Researcher: How does a nanobody grip a surface where arginines and acidic side chains sit among aromatic rings? This site is on FadD13, a long-chain-fatty-acid--CoA ligase from Actinomycetes.

The target sequence is: MSGRDDEMIVSGGENVFPAEVEDLISGHPDVVEAAAIGVDDKEFGARLRAFVVKKPGADLDEDTIKQYVRDHLARYKVPREVIFLDELPRNPTGKVLKRELRKL

The starting nanobody is: EVKLVESGGGLVQPGGSLRLSCAASGGNFEMSVMGWYRQTPGKQRDLVADILDESYISYGDSVKGRFTISRDNTKNTVYLQMNSLKPEDTAVYYCARDEYDRKETGPGNFKYWGQGTQVTVSS

Structure prediction before any mutation:
């Protein structure tokens, strides 16, 4: 189990904290919650993969989330992929299980 | 020194097509974000499209579905295929380049710009 503050990736030589991107995306009015993990990337070492739970009936797609991040944060923080889920996997204490997200 | 040279502009009829090319030299092209912007007199430069790779492509709303950005890293070249052209697409089109790891954000904050190529859509 790791806390959100301990997870950092290096993308193109720059430090990226998933929590910063998660907080931004979660602030979107059509988003219920978001999580992000690091994934290996041939060109940049690592990049983010985001998982988003959108509000019922929201018309929200991957490009919209990527553009939202692109408008507010540096390019190297933009997720490589955005995956929409009905809910995030959690342990009994309510913490997001990023290990389960890595399997997707 | 990074340099960008656009080509392929010209005069076309509405509904026509053009393909713009931008040859880049200097720097590490593969690690760059490439873009096309356009500007009409008296207006700010508007995003047309940008690209890093297949997972990092965006389009301005007015061109989505009609224009396609692509890149060839072996030729250090970015392309803009413009289909179904409209008079509103008339503008100077600029190639833009920035580094993936640059911290600046926001539209039009690319570090390097070409001199532009004119596209005119008129009957």
């Amino acid at each position: 189990m790791s806390g959100r503050d301990d997870e950092m990736i290096v993308s193109g030589g720059e430090n990226v904290f998933p929590a910063e991107v998660e907080d931004l995306i979660s602030g979107h009015p059509d988003v219920v919650e978001a999580a992000a993990i690091g994934v290996d990337d041939k060109e940049f070492g690592a990049r983010l993969r985001a998982f988003v739970v959108k509000k019922p009936g929201a018309d929200l797609d991957e490009d919209t989330i990527k553009q939202y991040v692109r408008d507010h944060l540096a390019r190297y923080k933009v997720p490589r992929e955005v995956i929409f889920l009905d809910e995030l996997p959690r342990n009994p204490t309510g913490k997001v299980l990023k290990r389960e997200l890595r399997k997707l | 020194e990074v340099k960008l040279v656009e080509s392929g502009g010209g005069l076309v009829q509405p509904g026509g097509s053009l393909r713009l090319s931008c040859a880049a030299s200097g720097g590490n092209f593969e690690m760059s974000v490439m873009g096309w912007y356009r500007q009409t007199p008296g207006k700010q430069r508007d995003l047309v499209a940008d690209i890093l790779d297949e997972s990092y492509i965006s389009y301005g709303d007015s061109v989505k579905g009609r224009f396609t950005i692509s890149r060839d890293n072996t030729k250090n070249t970015v392309y803009l295929q413009m289909n179904s052209l409209k008079p509103e697409d008339t503008a100077v089109y600029y190639c833009a380049r920035d580094e993936y790891d640059r911290k600046e954000t926001g539209p039009g904050n690319f570090k390097y710009w070409g001199q532009g190529t004119q596209v005119t859509v008129s009957s």

Modeller: Nothing here is measured; all structures and effects on binding are computed predictions. Numbering runs sequentially along each chain, not by an antibody scheme. Each step edits the parent, the best binder so far.

Researcher: In CDR3, D98 forms a salt bridge with target R75, while Y100 hydrogen-bonds to target S11 and touches G12, F44 and Y76. Is D98R+Y100V predicted to strengthen or weaken binding?

Modeller: Predicted to weaken it greatly, with no reliable placement of the binder. Arginine probably repels R75 and valine lacks tyrosine's reach, but their effects cannot be separated.

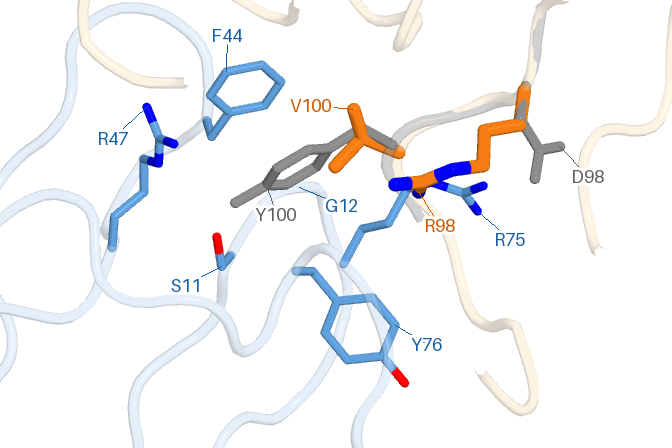
D98R+Y100V overlaid on the parent's pose, with old side chains gray, new ones orange, and target residues including F44 and R75 blue. Only one of the repeated predictions is pictured each time, with dashes for its possible hydrogen bonds; only those that persist from model to model count as bonds in the text.

Researcher: T105 in CDR3 rests against target L73 and A74. Does T105P impair binding?

Modeller: Yes, predicted binding is severely impaired and the pose uncertain. Proline may restrict the loop's backbone unfavorably.

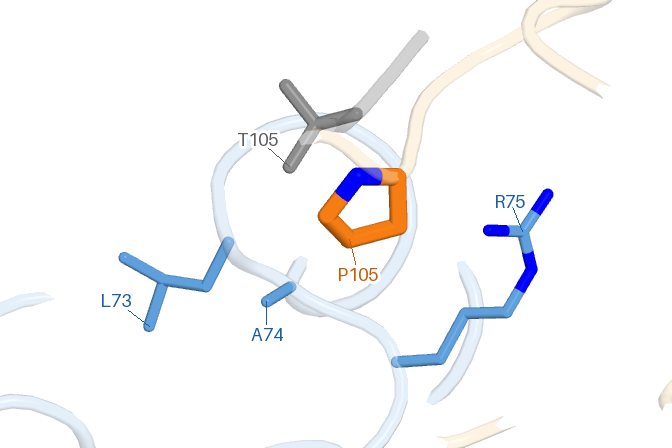
T105P on the parent's pose, near target L73 and A74.

Researcher: In CDR3, R102 sits near the like-charged target R75, which E104 grazes. Is R102H+E104Q predicted to improve on the parent?

Modeller: No, a step backward, without a dependable pose. Removing a repulsion ought to help, so the contacts don't explain this.

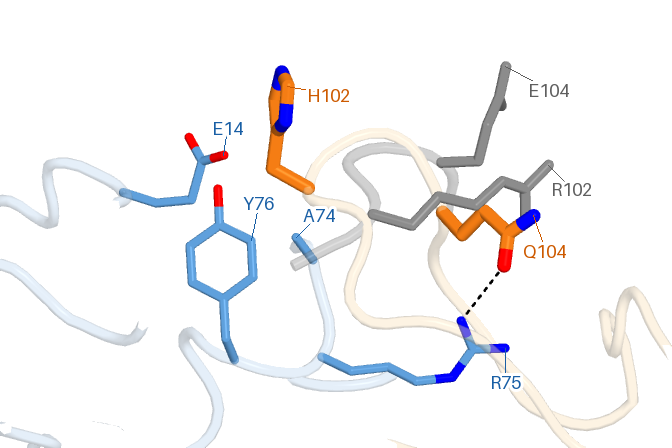
R102H+E104Q near target R75 and Y76.

Researcher: In CDR2, L52 touches target F44, while S55 meets target R80 and has a backbone hydrogen bond to K66. How would L52W+S55W fare?

Modeller: Likely worse than the parent. The placement is unresolved, but two tryptophans may be too bulky here.

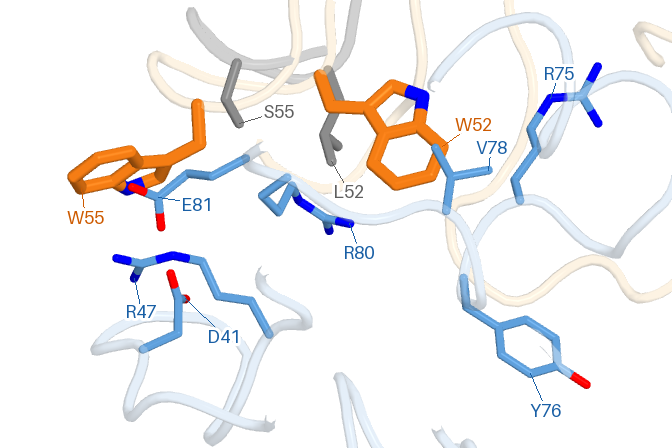
L52W+S55W near target R47, R80 and E81.

Researcher: Y56 in CDR2 lies against target R70, R75 and V78, and N109 in CDR3 brushes R75. Claim: Y56R+N109D binds better. Agree or disagree?

Modeller: Disagree; it is predicted to bind far worse, with no settled pose. Trading a ring for positive charge among arginines is a plausible cause.

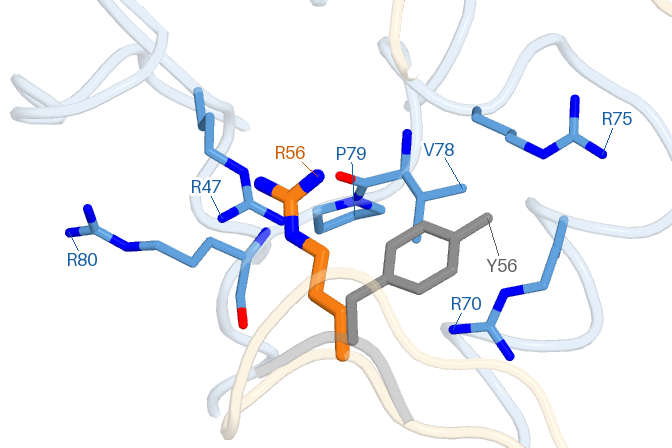
Y56R on the parent's pose, near target R70, R75 and V78.

Researcher: M31 in CDR1 touches target F44. In CDR3, Y100 spans target S11, G12, F44 and Y76, and K103 also meets Y76. Does M31N+Y100S+K103Y strengthen or weaken predicted binding?

Modeller: It weakens it sharply, and no trustworthy complex emerges. The smaller, polar N31 and S100 may leave target F44 poorly covered.

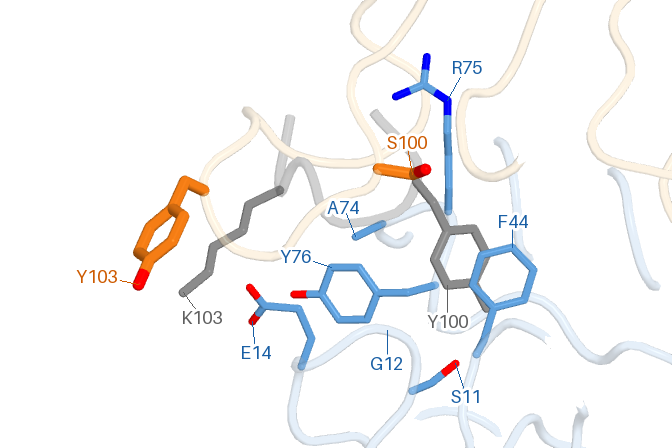
Y100S+K103Y on the parent's pose, near target F44 and Y76.

Researcher: D50 in CDR2 skims target R70, and Y56 contacts target R70, R75 and V78. Does D50G+Y56R impair binding?

Modeller: Yes, heavily in the prediction, leaving the pose undefined. Both Y56R variants suggest charge repulsion, though neither isolates that edit.

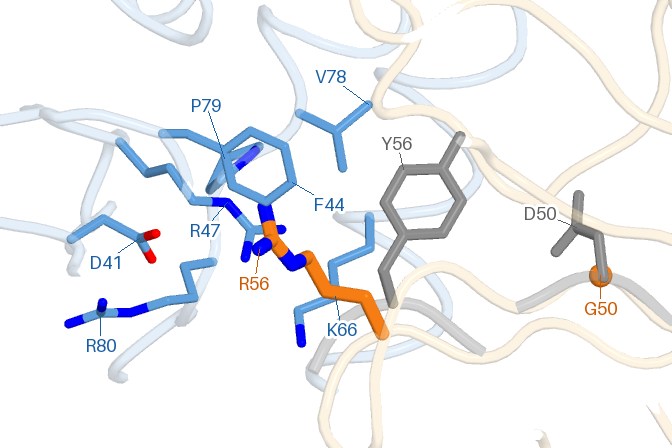
D50G+Y56R on the parent's pose, near target V78 and R80.

Researcher: S58 in CDR2 hydrogen-bonds to target R70. Is S58F a predicted improvement?

Modeller: Yes, and it becomes the parent. F58 lies against target K66, Q67 and R70, probably covering the nonpolar stems of these helix side chains. Binder D53 switches its salt bridge from target R47 to R80, and binder Y56 loses its packing against R70.

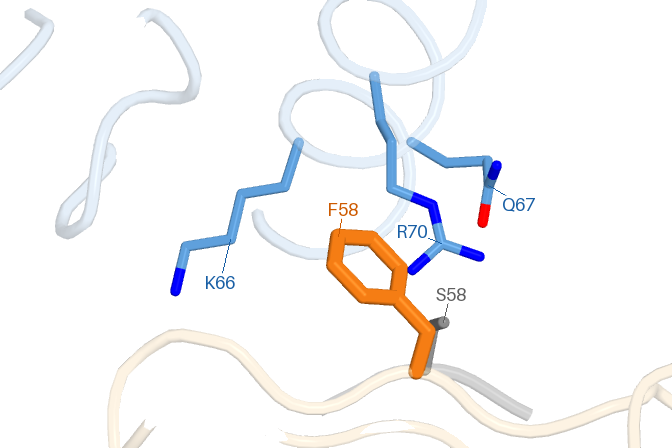
S58F beside target K66, Q67 and R70.

Researcher: Binder D53 pairs with target R80 near the acidic D41, and binder S55 contacts K66 and R80. How would D53S+S55Y fare?

Modeller: Likely worse. Y55 keeps the backbone bond and reaches target R47, R80 and E81, but S53 makes only glancing contacts. The lost salt bridge may outweigh the added packing.

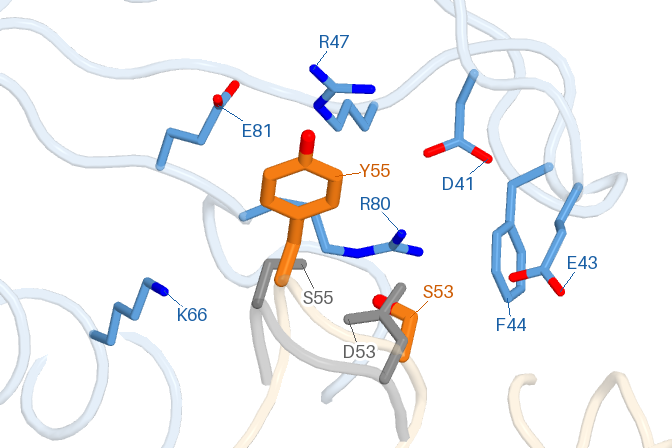
D53S+S55Y near target R47, R80 and E81.

Researcher: F58 covers target K66, Q67 and R70. Claim: F58M binds better. Agree?

Modeller: Disagree; predicted binding is far worse, with no clear placement. A flexible chain apparently cannot replace the flat ring.

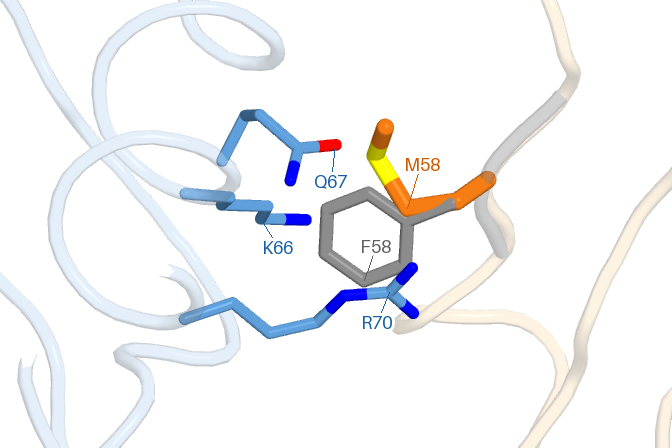
F58M on the parent's pose, beside target K66, Q67 and R70.

Researcher: In this parent, D50 forms a salt bridge with target R70. Is D50S predicted to strengthen or weaken binding?

Modeller: To weaken it greatly, leaving the pose in doubt. As a lone edit, it suggests that this charge pair matters.

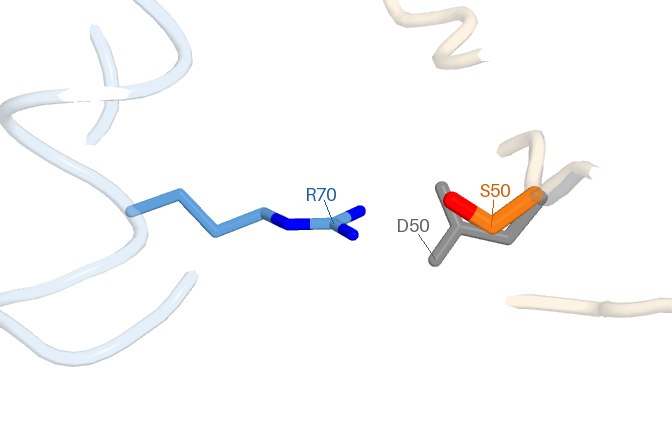
D50S on the parent's pose, beside target R70.

Researcher: L52 touches target F44, F58 covers the target helix at K66, Q67 and R70, and R102 lies near target R75. Does L52N+F58L+R102P impair binding?

Modeller: Yes, predicted binding drops steeply, without a credible pose. Lost nonpolar contact and a stiffened CDR3 could each contribute.

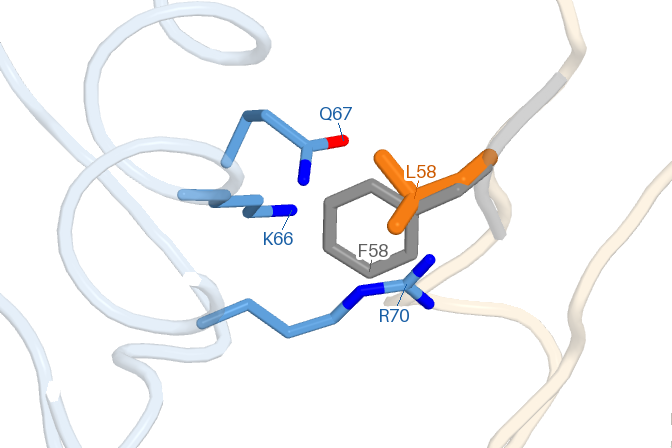
F58L on the parent's pose, beside target K66, Q67 and R70.

Researcher: V33 in CDR1 touches target R75, and F58 rests on that same helix. Is V33E+F58Q a predicted improvement?

Modeller: No, a long step backward, with the geometry uncertain. Both edits make nonpolar contacts polar, which may cost more than any attraction to R75 repays.

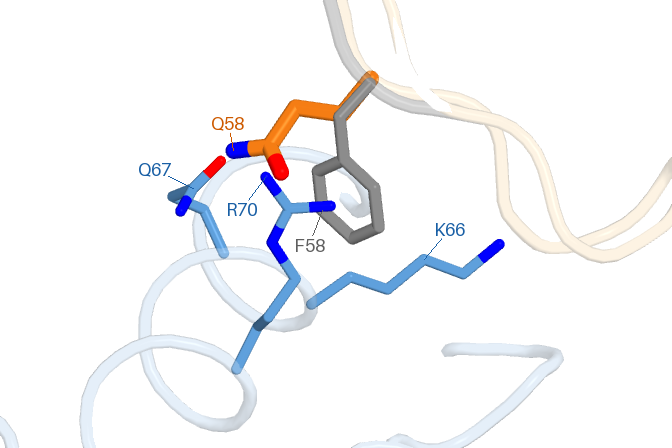
F58Q on the parent's pose, beside target K66, Q67 and R70.

Researcher: Y100 bonds to target S11 and touches G12, F44 and Y76. How would Y100W fare?

Modeller: Likely on par, so the parent stays. W100 meets target F44, R75 and Y76 without the S11 bond. Binder Y56 gains a hydrogen bond to target R70, while binder K103 loses a salt bridge to target E14. Another large aromatic seems tolerable.

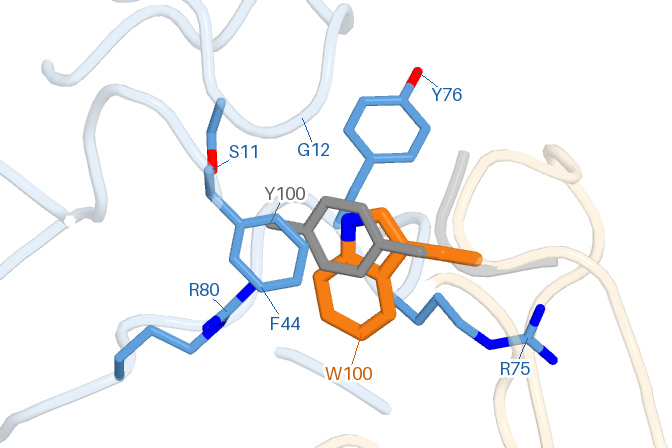
Y100W near target S11, F44 and Y76.

Researcher: F58 lies on the target helix, while in CDR3 D101 presses against the like-charged target E14 and K103 pairs with it. Claim: F58G+D101K+K103R binds better. Agree?

Modeller: Disagree; it is predicted to be far worse and cannot be placed reliably. Losing the ring may swamp any benefit from positive charge near E14.

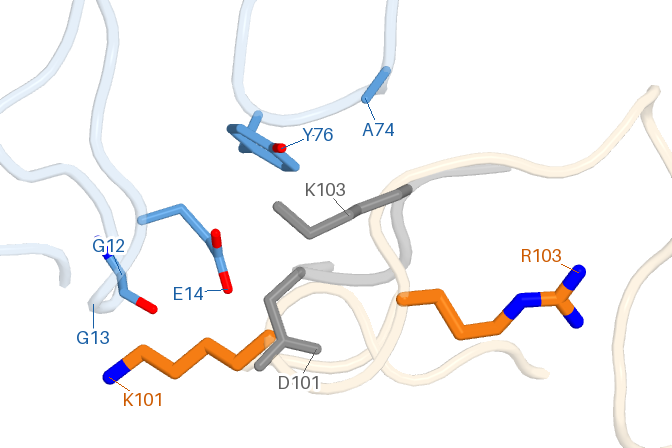
D101K+K103R on the parent's pose, near target E14 and Y76.

Researcher: D101 and R102 each face a like charge, target E14 and R75 respectively. Is D101G+R102S predicted to strengthen or weaken binding?

Modeller: To strengthen it, and both edits carry forward. The new residues make little contact, but binder G106 gains backbone hydrogen bonds to target R70 and R75. Binder F110 settles against R75 as V33 and D98 lose their packing there. Less repulsion and more flexibility probably let CDR3 reseat.

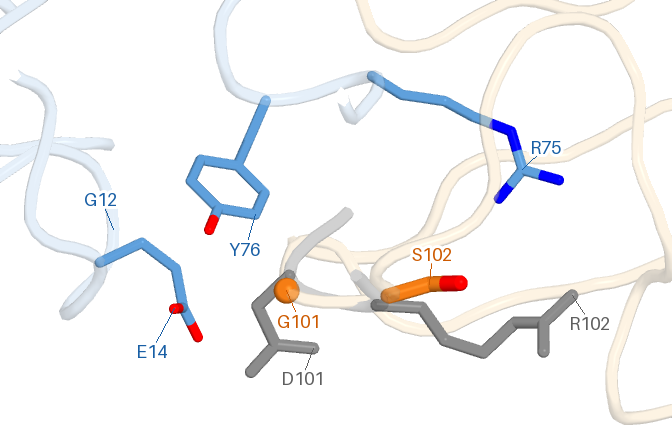
D101G+R102S near target E14, R75 and Y76.

Researcher: F58 contacts target K66, Q67 and R70, and E104 now leans on target R75, with a hydrogen bond between their backbones. Does F58Y+E104F impair binding?

Modeller: Yes, predicted binding suffers badly. Y58 loses target K66, F104 scarcely reaches R75, and binder G106 loses its bond to R75. Either the added hydroxyl or a disturbed loop could be responsible.

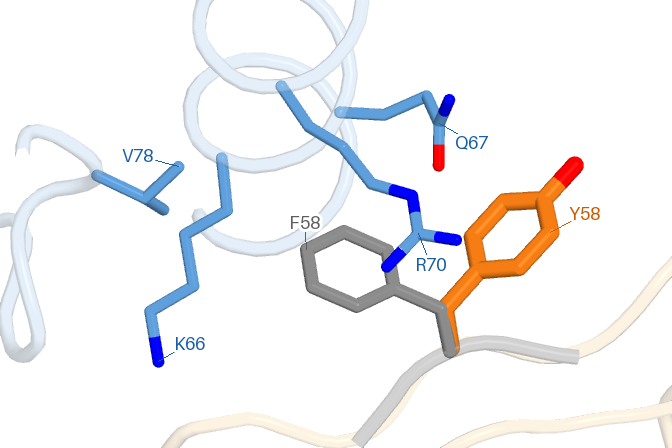
F58Y beside target K66, Q67 and R70.

Researcher: S55 contacts target K66 and R80. In CDR3, T105 now touches target H72 and L73, and P107 has a backbone hydrogen bond to target R75. Is S55Y+T105H+P107D a predicted improvement?

Modeller: Yes, and it becomes the parent. Y55 hydrogen-bonds to target R47 and lies against R47, R80 and E81. H105 bonds to the backbone of target D71, and D107 forms a salt bridge with target R70. Together these gains seem to outweigh losing binder D53's bridge to R80 and G106's bond to R75, though no edit earns sole credit.

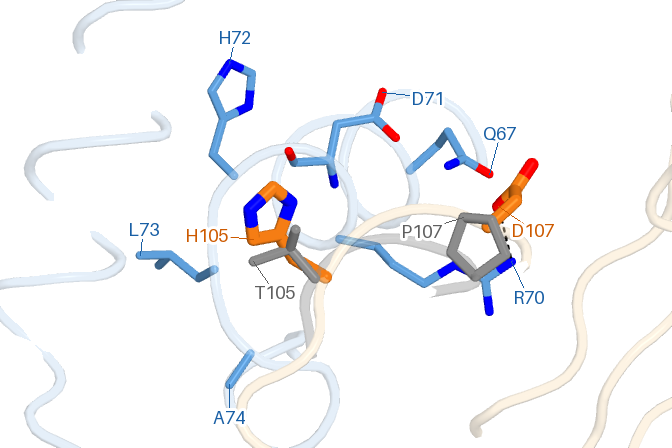
T105H+P107D near target R70, D71, H72 and L73.

Researcher: D53 now touches target F44 near D41. Y100 hydrogen-bonds to target S11 and R80 and contacts G12, E14, F44 and Y76. How would D53T+Y100R fare?

Modeller: Likely far worse. R100 makes only a hydrogen bond to the backbone of target G12. T53 bonds to target R47, while binder Y55 loses R47 and E81. The missing aromatic packing is a likely contributor.

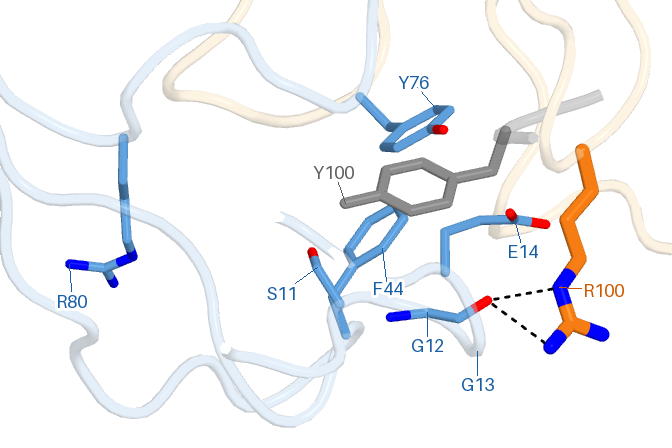
Y100R near target G12, F44, Y76 and R80.

Researcher: Which design is best overall?

Modeller: The one carrying S55Y+S58F+D101G+R102S+T105H+P107D, predicted to bind far better than the start, with a confidently modelled interface.

Its sequence is: EVKLVESGGGLVQPGGSLRLSCAASGGNFEMSVMGWYRQTPGKQRDLVADILDEYYIFYGDSVKGRFTISRDNTKNTVYLQMNSLKPEDTAVYYCARDEYGSKEHGDGNFKYWGQGTQVTVSS

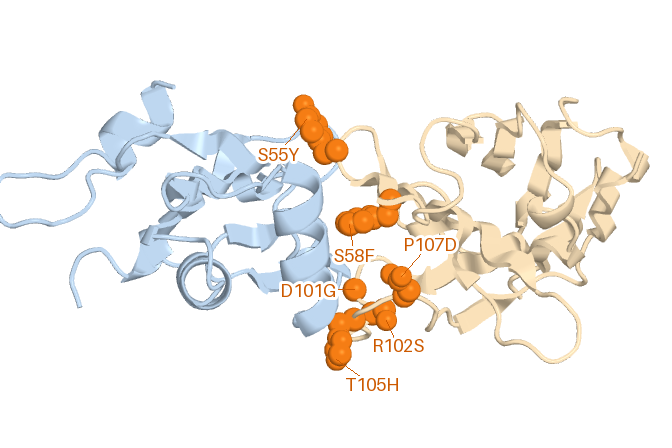
The final complex, with the target pale blue, the binder pale orange and side chains changed from the start as orange spheres.

Researcher: What does this target want from a binder?

Modeller: The predictions favor rings against its long charged side chains: binder F58 on target K66, Q67 and R70, Y56 on R75 and R80, and Y55 on R47 and R80. They favor tyrosine or tryptophan at binder position 100, against target F44 and Y76, with nonpolar M31 and L52 also covering F44.

Acids suit the target's arginines, with binder D50 and D107 facing R70, and D98 facing R75. In CDR3, small neutral residues at 101 and 102 are favored together, and H105 reaches the target's backbone. Single edits support F58 and D50 most directly; most other preferences rest on combined edits.

The predictions disfavor proline at binder position 105, paired tryptophans at 52 and 55, and variants that replace F58, remove the acid at 50, or put arginine at 56, 98 or 100.